The surface this nanobody covers is a patch of strands and an adjoining helix on ubiquitin from Halobacillus salinus, mixing hydrophobic side chains with polar and charged ones.

The target sequence, possibly one domain of the protein, is: MYIQVTVDLKHYNQDEIDLRLSDHTTISRLIDLAFQVQEVANKPRDGGWVKIANKRIVCNGSDTLESGGVTSGDRIEIL

The starting nanobody is: QVQLQESGGGLVQPGGSLRLSCAASGTIFSILPLGWYRQAPGKERELVASILFNGKTKYAESVEGRFTISRDNVKNTLYLQMNSLKPEDTAMYYCRDFIDDSWGQGTQVTVSS

Numbering runs sequentially along each chain, without an antibody scheme. All structures and outcomes here come from comparing computed models, and none is measured.

At the start, the binder's CDR1 and CDR2 loops lie against the target's strands, around Y2, Q4 and I17 to R20. CDR3 meets the target's helix at R29, L33, Q36 and V37, and framework L47 rests on target E39. Every substitution is in the binder, and each design is compared with its parent, the best design so far.

I28W/F98L is predicted to be harmful. In the parent, I28 of CDR1 touches target Y2, while F98 of CDR3 lies against target L33, Q36 and V37 and hydrogen-bonds through its backbone to target R29. The variant has no reliable binding pose, so its contacts cannot be read. Either tryptophan's bulk or the loss of the ring at 98 could be responsible.

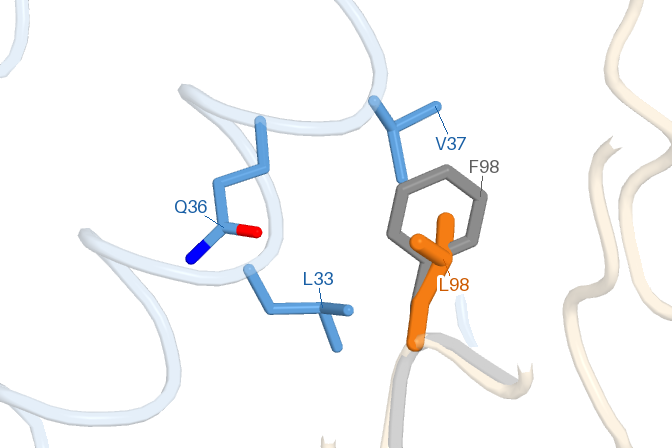
F98L near target L33, Q36 and V37, laid onto the parent's pose, with the old side chain gray, the new one orange and target residues blue. The close-ups each come from a single predicted structure, whose polar contacts are dashed; the text counts only contacts that most of the models share.

I28K/D100V is also predicted to be harmful, and leaves the placement uncertain. Lysine brings a charge to the hydrophobic contact with target Y2. Valine removes an acid that only grazes target R29 but may still attract it.

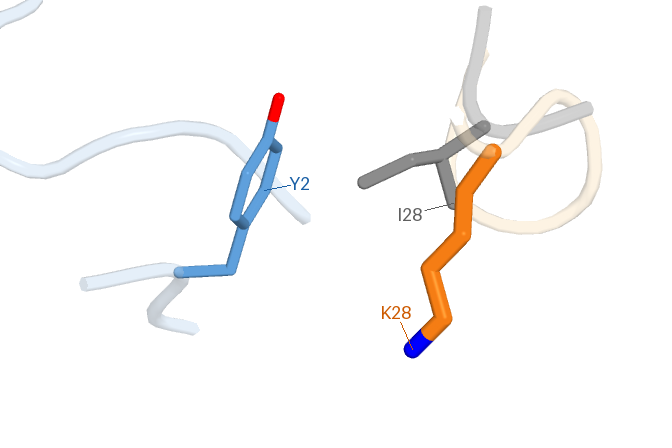
I28K beside target Y2.

For L52I/F53L, the prediction is harmful, with no dependable pose. Both positions are in CDR2, where L52 contacts target I17 and F53 spreads over target Q4, D18, L19 and R20. Leucine keeps the hydrophobicity at 53 but probably cannot cover a strand surface as a flat ring does.

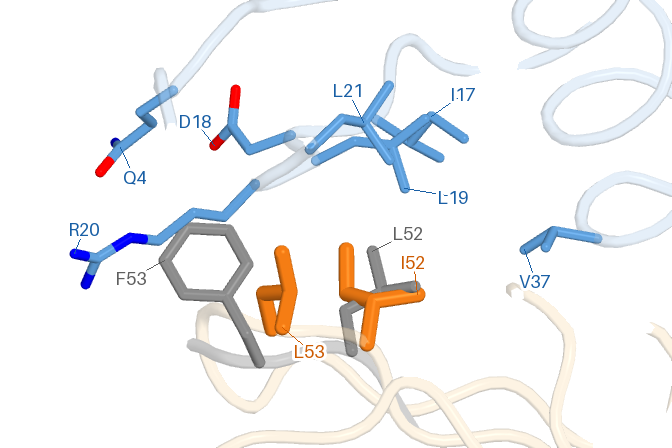
L52I/F53L on the parent's pose, with target Q4, I17 to L21 and V37.

R96A/F98E is predicted to be harmful, and the binder finds no clear position. Alanine cannot supply the hydrogen bond from R96 in CDR3 to target Q36. Glutamate puts a charge where the parent meets hydrophobic target L33 and V37, which is likely costly.

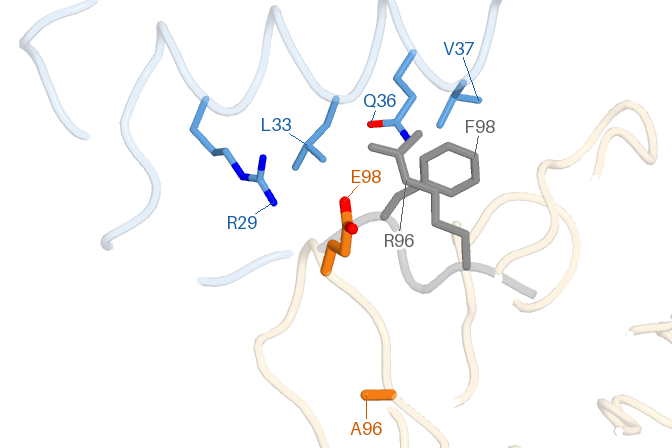
R96A/F98E with target R29, L33, Q36 and V37.

The model predicts harm from F53R/F98M and cannot place the variant with confidence. Flexible chains replace the ring on the target's strands and the ring on its helix. Arginine could in principle pair with target D18, but it would also sit near the like charge of target R20.

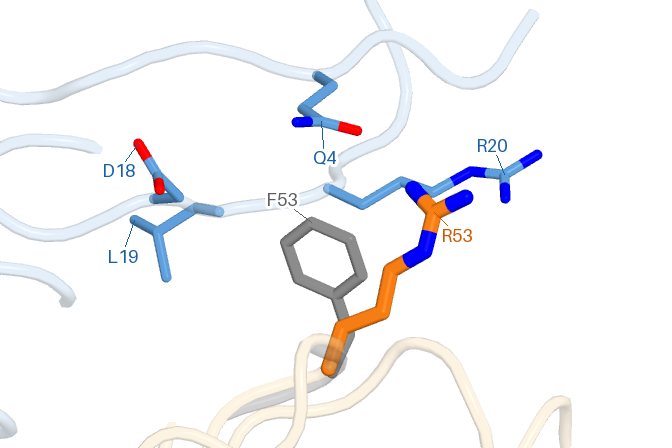
F53R on the parent's pose, with target Q4, D18, L19 and R20.

F98T/D101Y is predicted to be harmful, again without a trustworthy pose. Threonine is probably too short to span the helix as F98 does. Tyrosine swaps an acid at the fringe of target R29 for a bulky neutral ring.

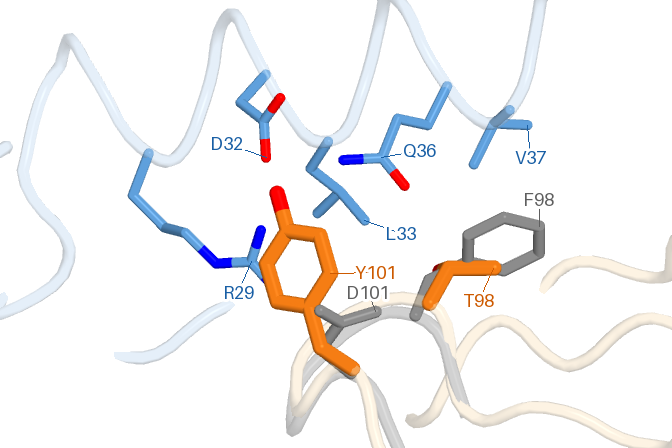
F98T/D101Y on the parent's pose, with target R29, D32, L33, Q36 and V37.

F98Y/I99N is predicted to be helpful, and this design becomes the parent. Y98 still lies against target Q36 and V37, though the contact with target L33 drops away. Both 98 and 99 keep their backbone hydrogen bonds to target R29, which need no particular side chain. The added polarity may suit a partly exposed site, but these contacts do not explain the gain, and neither substitution can take sole credit.

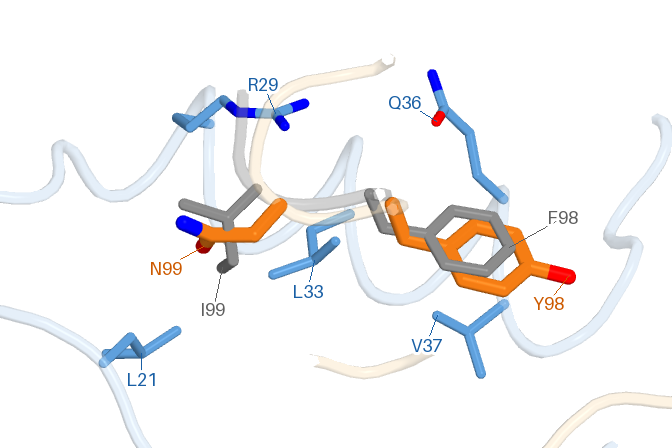
F98Y/I99N with target L21, R29, L33, Q36 and V37.

I31A/L52I is predicted to be harmful, although the pose holds. In CDR1, A31 still touches target Y2 and R20, as isoleucine did. I52 reaches target D18 as well as I17, and binder P33 now packs against target V37. Touching more residues need not mean a better fit: alanine may bury less surface, or isoleucine's branching may sit less comfortably at 52.

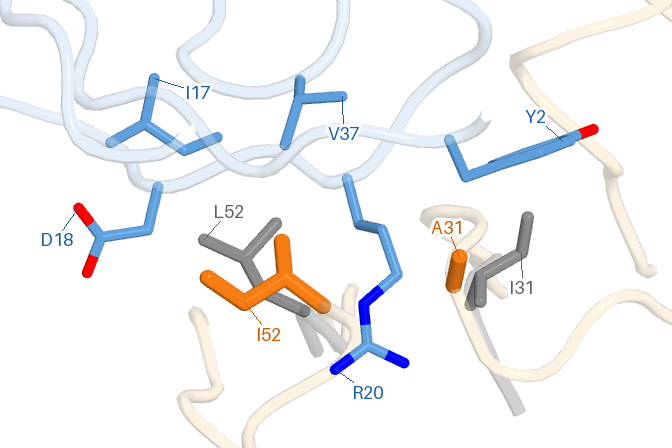
I31A/L52I with target Y2, I17, D18, R20 and V37.

I31L/Y98F is predicted to be very harmful, with the pose no longer resolved. The changes look mild, reshaping the side chain against target Y2 and R20 and removing a hydroxyl beside the target's helix. Since the starting design docks with F98, phenylalanine alone is an incomplete explanation, and the shape at 31 may matter.

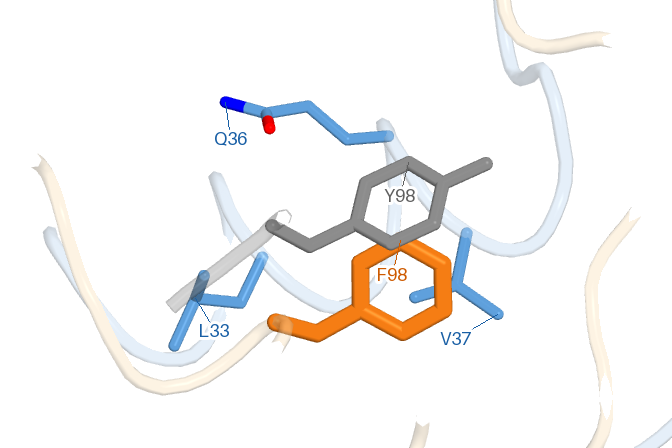
Y98F with target L33, Q36 and V37.

Great harm is also predicted for I31W/Y98L, which has no convincing placement. Tryptophan may crowd target Y2 and R20, while leucine gives up the ring against target Q36 and V37.

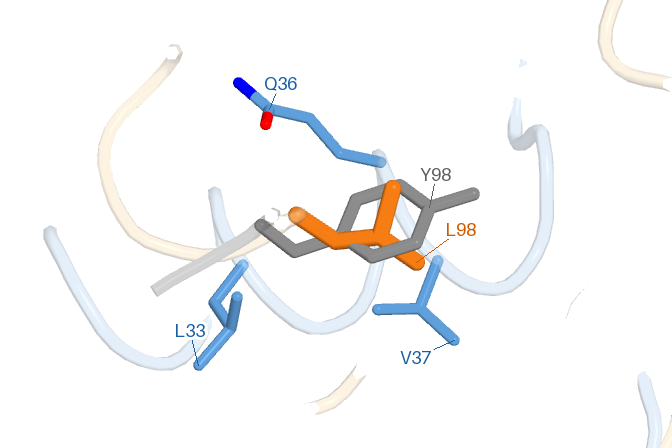
Y98L on the parent's pose, with target L33, Q36 and V37.

I28A/F53A is predicted to be very harmful, leaving the docking uncertain. Two hydrophobic side chains shrink to methyl groups, presumably stripping packing from target Y2 and from the broad patch around target D18 to R20.

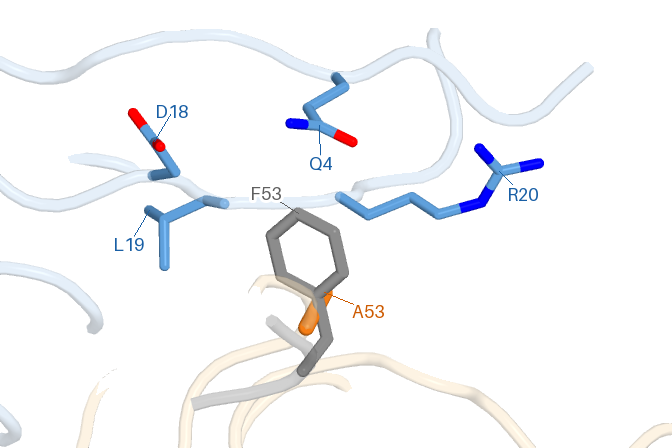
F53A with target Q4, D18, L19 and R20.

With F53L/K56N, the prediction is strongly harmful and no firm pose emerges. K56 in CDR2 only brushes target E16, though its charge may count from a distance. This is the second poor design with leucine at 53, each with a different partner, which casts suspicion on losing the ring.

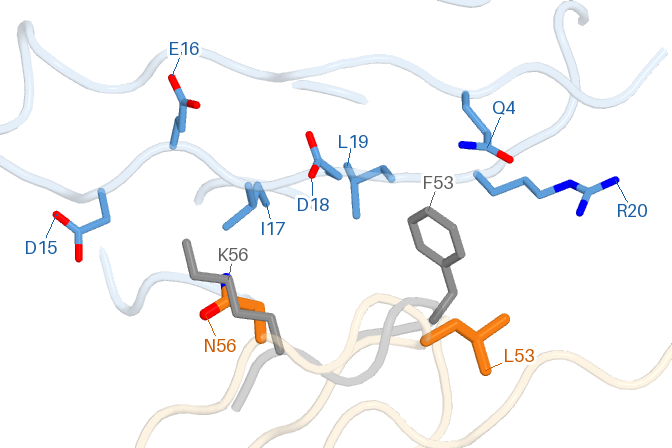
F53L/K56N on the parent's pose, with target Q4 and D15 to R20.

L52I/R96Y is predicted to be very harmful, and the binder cannot be placed reliably. Isoleucine at 52, beside target I17, was compatible with a pose when paired with I31A. That makes the replacement of R96 the likelier cause, as a rigid tyrosine may not reproduce its hydrogen bond to target Q36.

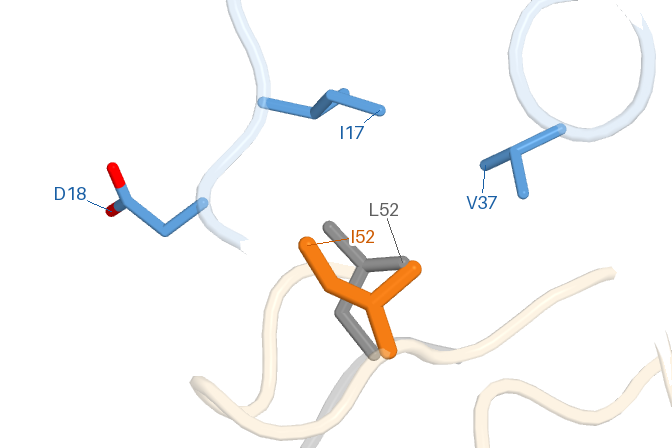
L52I on the parent's pose, with target I17, D18 and V37.

I31R/F53M comes out as very harmful in the prediction, with no settled pose. Both parent residues pack against target R20. Arginine at 31 could repel it, and methionine at 53 offers no flat face to it.

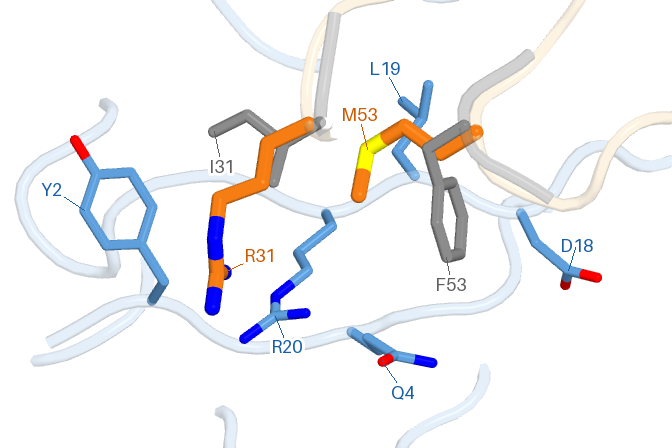
I31R/F53M with target Y2, Q4, D18, L19 and R20.

K56D/K58R is predicted to be very harmful, and its pose is unresolved. Aspartate at 56 places an acid near target E16, in an already acidic stretch. K58, also in CDR2, hydrogen-bonds to the backbone of target Q38 in the parent, and arginine keeps the charge but changes the reach and geometry.

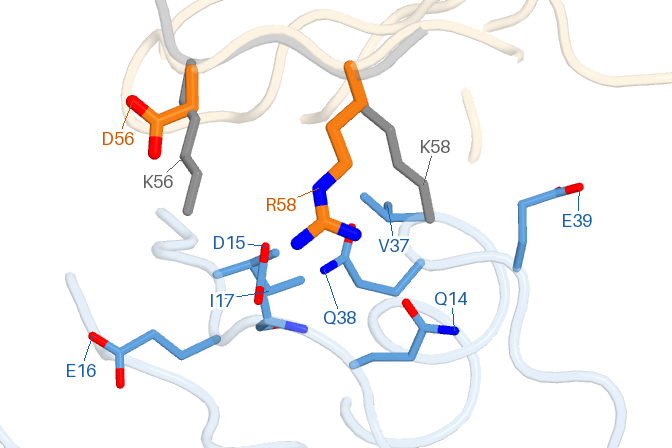
K56D/K58R with target Q14 to I17 and V37 to E39.

The model finds F53V/N54G very harmful and gives it no credible pose. Valine is much smaller than the ring it replaces on the target's strands. Glycine removes the side chain of N54, a residue that hydrogen-bonds to target D18 in the parent, and may also loosen CDR2.

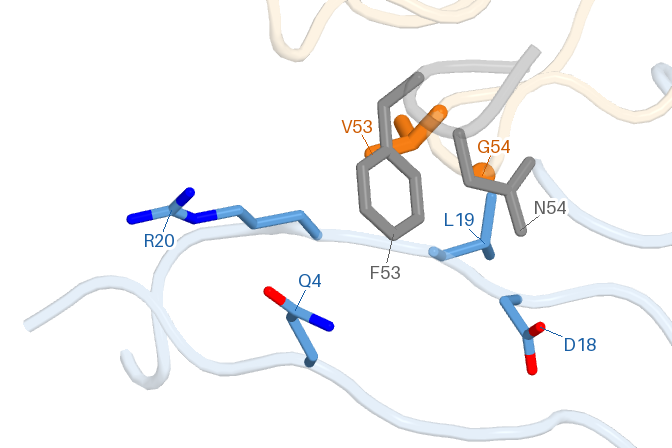
F53V/N54G on the parent's pose, with target Q4, D18, L19 and R20.

R96F/N99R is predicted to be very harmful, with no secure placement. The phenylalanine side chain cannot hydrogen-bond to target Q36. Arginine at 99 could keep the backbone bond to target R29, but it brings a like charge close to that residue.

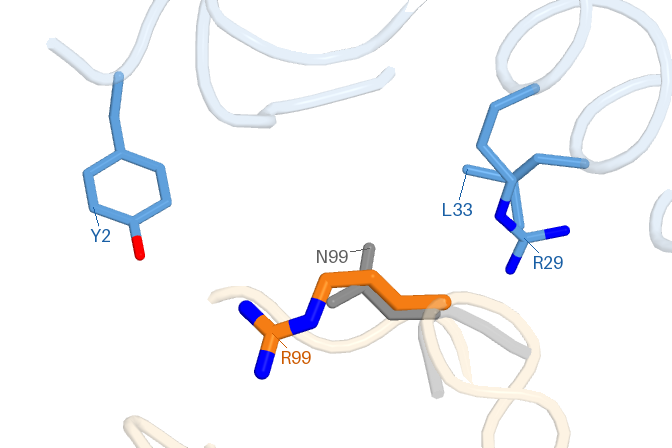
N99R on the parent's pose, with target Y2, R29 and L33.

P33V/D101N is predicted to be very helpful, and both substitutions are kept. Binder P33 in CDR1 makes only glancing contact with target L33 and V37, whereas V33 packs against target V37. N101, like the aspartate before it, stays at the margin of target R29 and Q36. Binder K58 shifts its hydrogen bond from the backbone of target Q38 to the side chain. Better hydrophobic packing at 33 is a plausible reason, but removing the charge at 101 could also contribute.

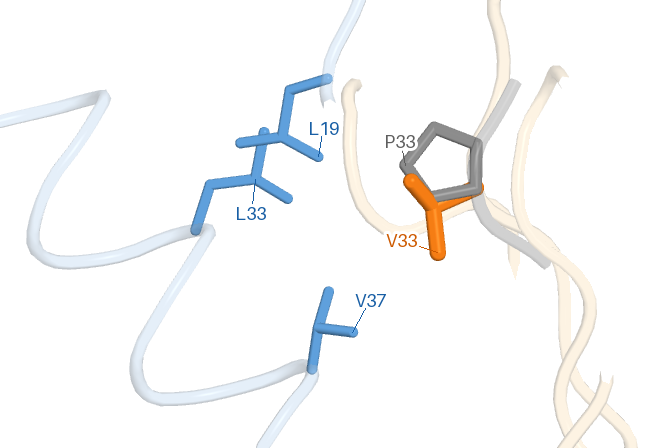
P33V with target L19, L33 and V37.

The best design overall carries P33V/F98Y/I99N/D101N. It is predicted to be far better than the start, with moderate confidence in its interface.

Its sequence is: QVQLQESGGGLVQPGGSLRLSCAASGTIFSILVLGWYRQAPGKERELVASILFNGKTKYAESVEGRFTISRDNVKNTLYLQMNSLKPEDTAMYYCRDYNDNSWGQGTQVTVSS

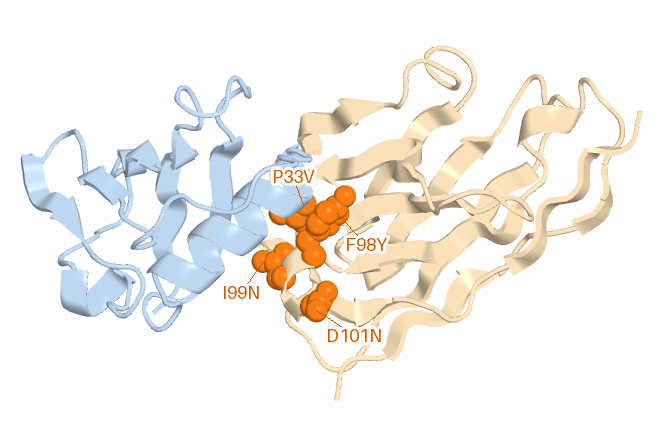
The final complex, with the target pale blue, the binder pale orange and side chains that differ from the start as orange spheres.

Because substitutions always come in pairs, what this target wants has to be inferred from patterns. On its strands, the predictions favor phenylalanine at binder 53 over target Q4 and D18 to R20, and isoleucines at binder 28 and 31 against target Y2. On its helix, they favor a ring at binder 98, with tyrosine alongside N99 in the best design and both backbones bonded to target R29. They also favor V33 against target V37, together with neutral N101. Binder R96 and K58 supply hydrogen bonds to target Q36 and Q38, and L47 packs against target E39.

The predictions weigh against non-aromatic residues at binder 53 or 98, replacing R96, and changing the size or shape of 28 and 31. More tentatively, they discourage new positive charges near target R20 or R29 and an acid near target E16.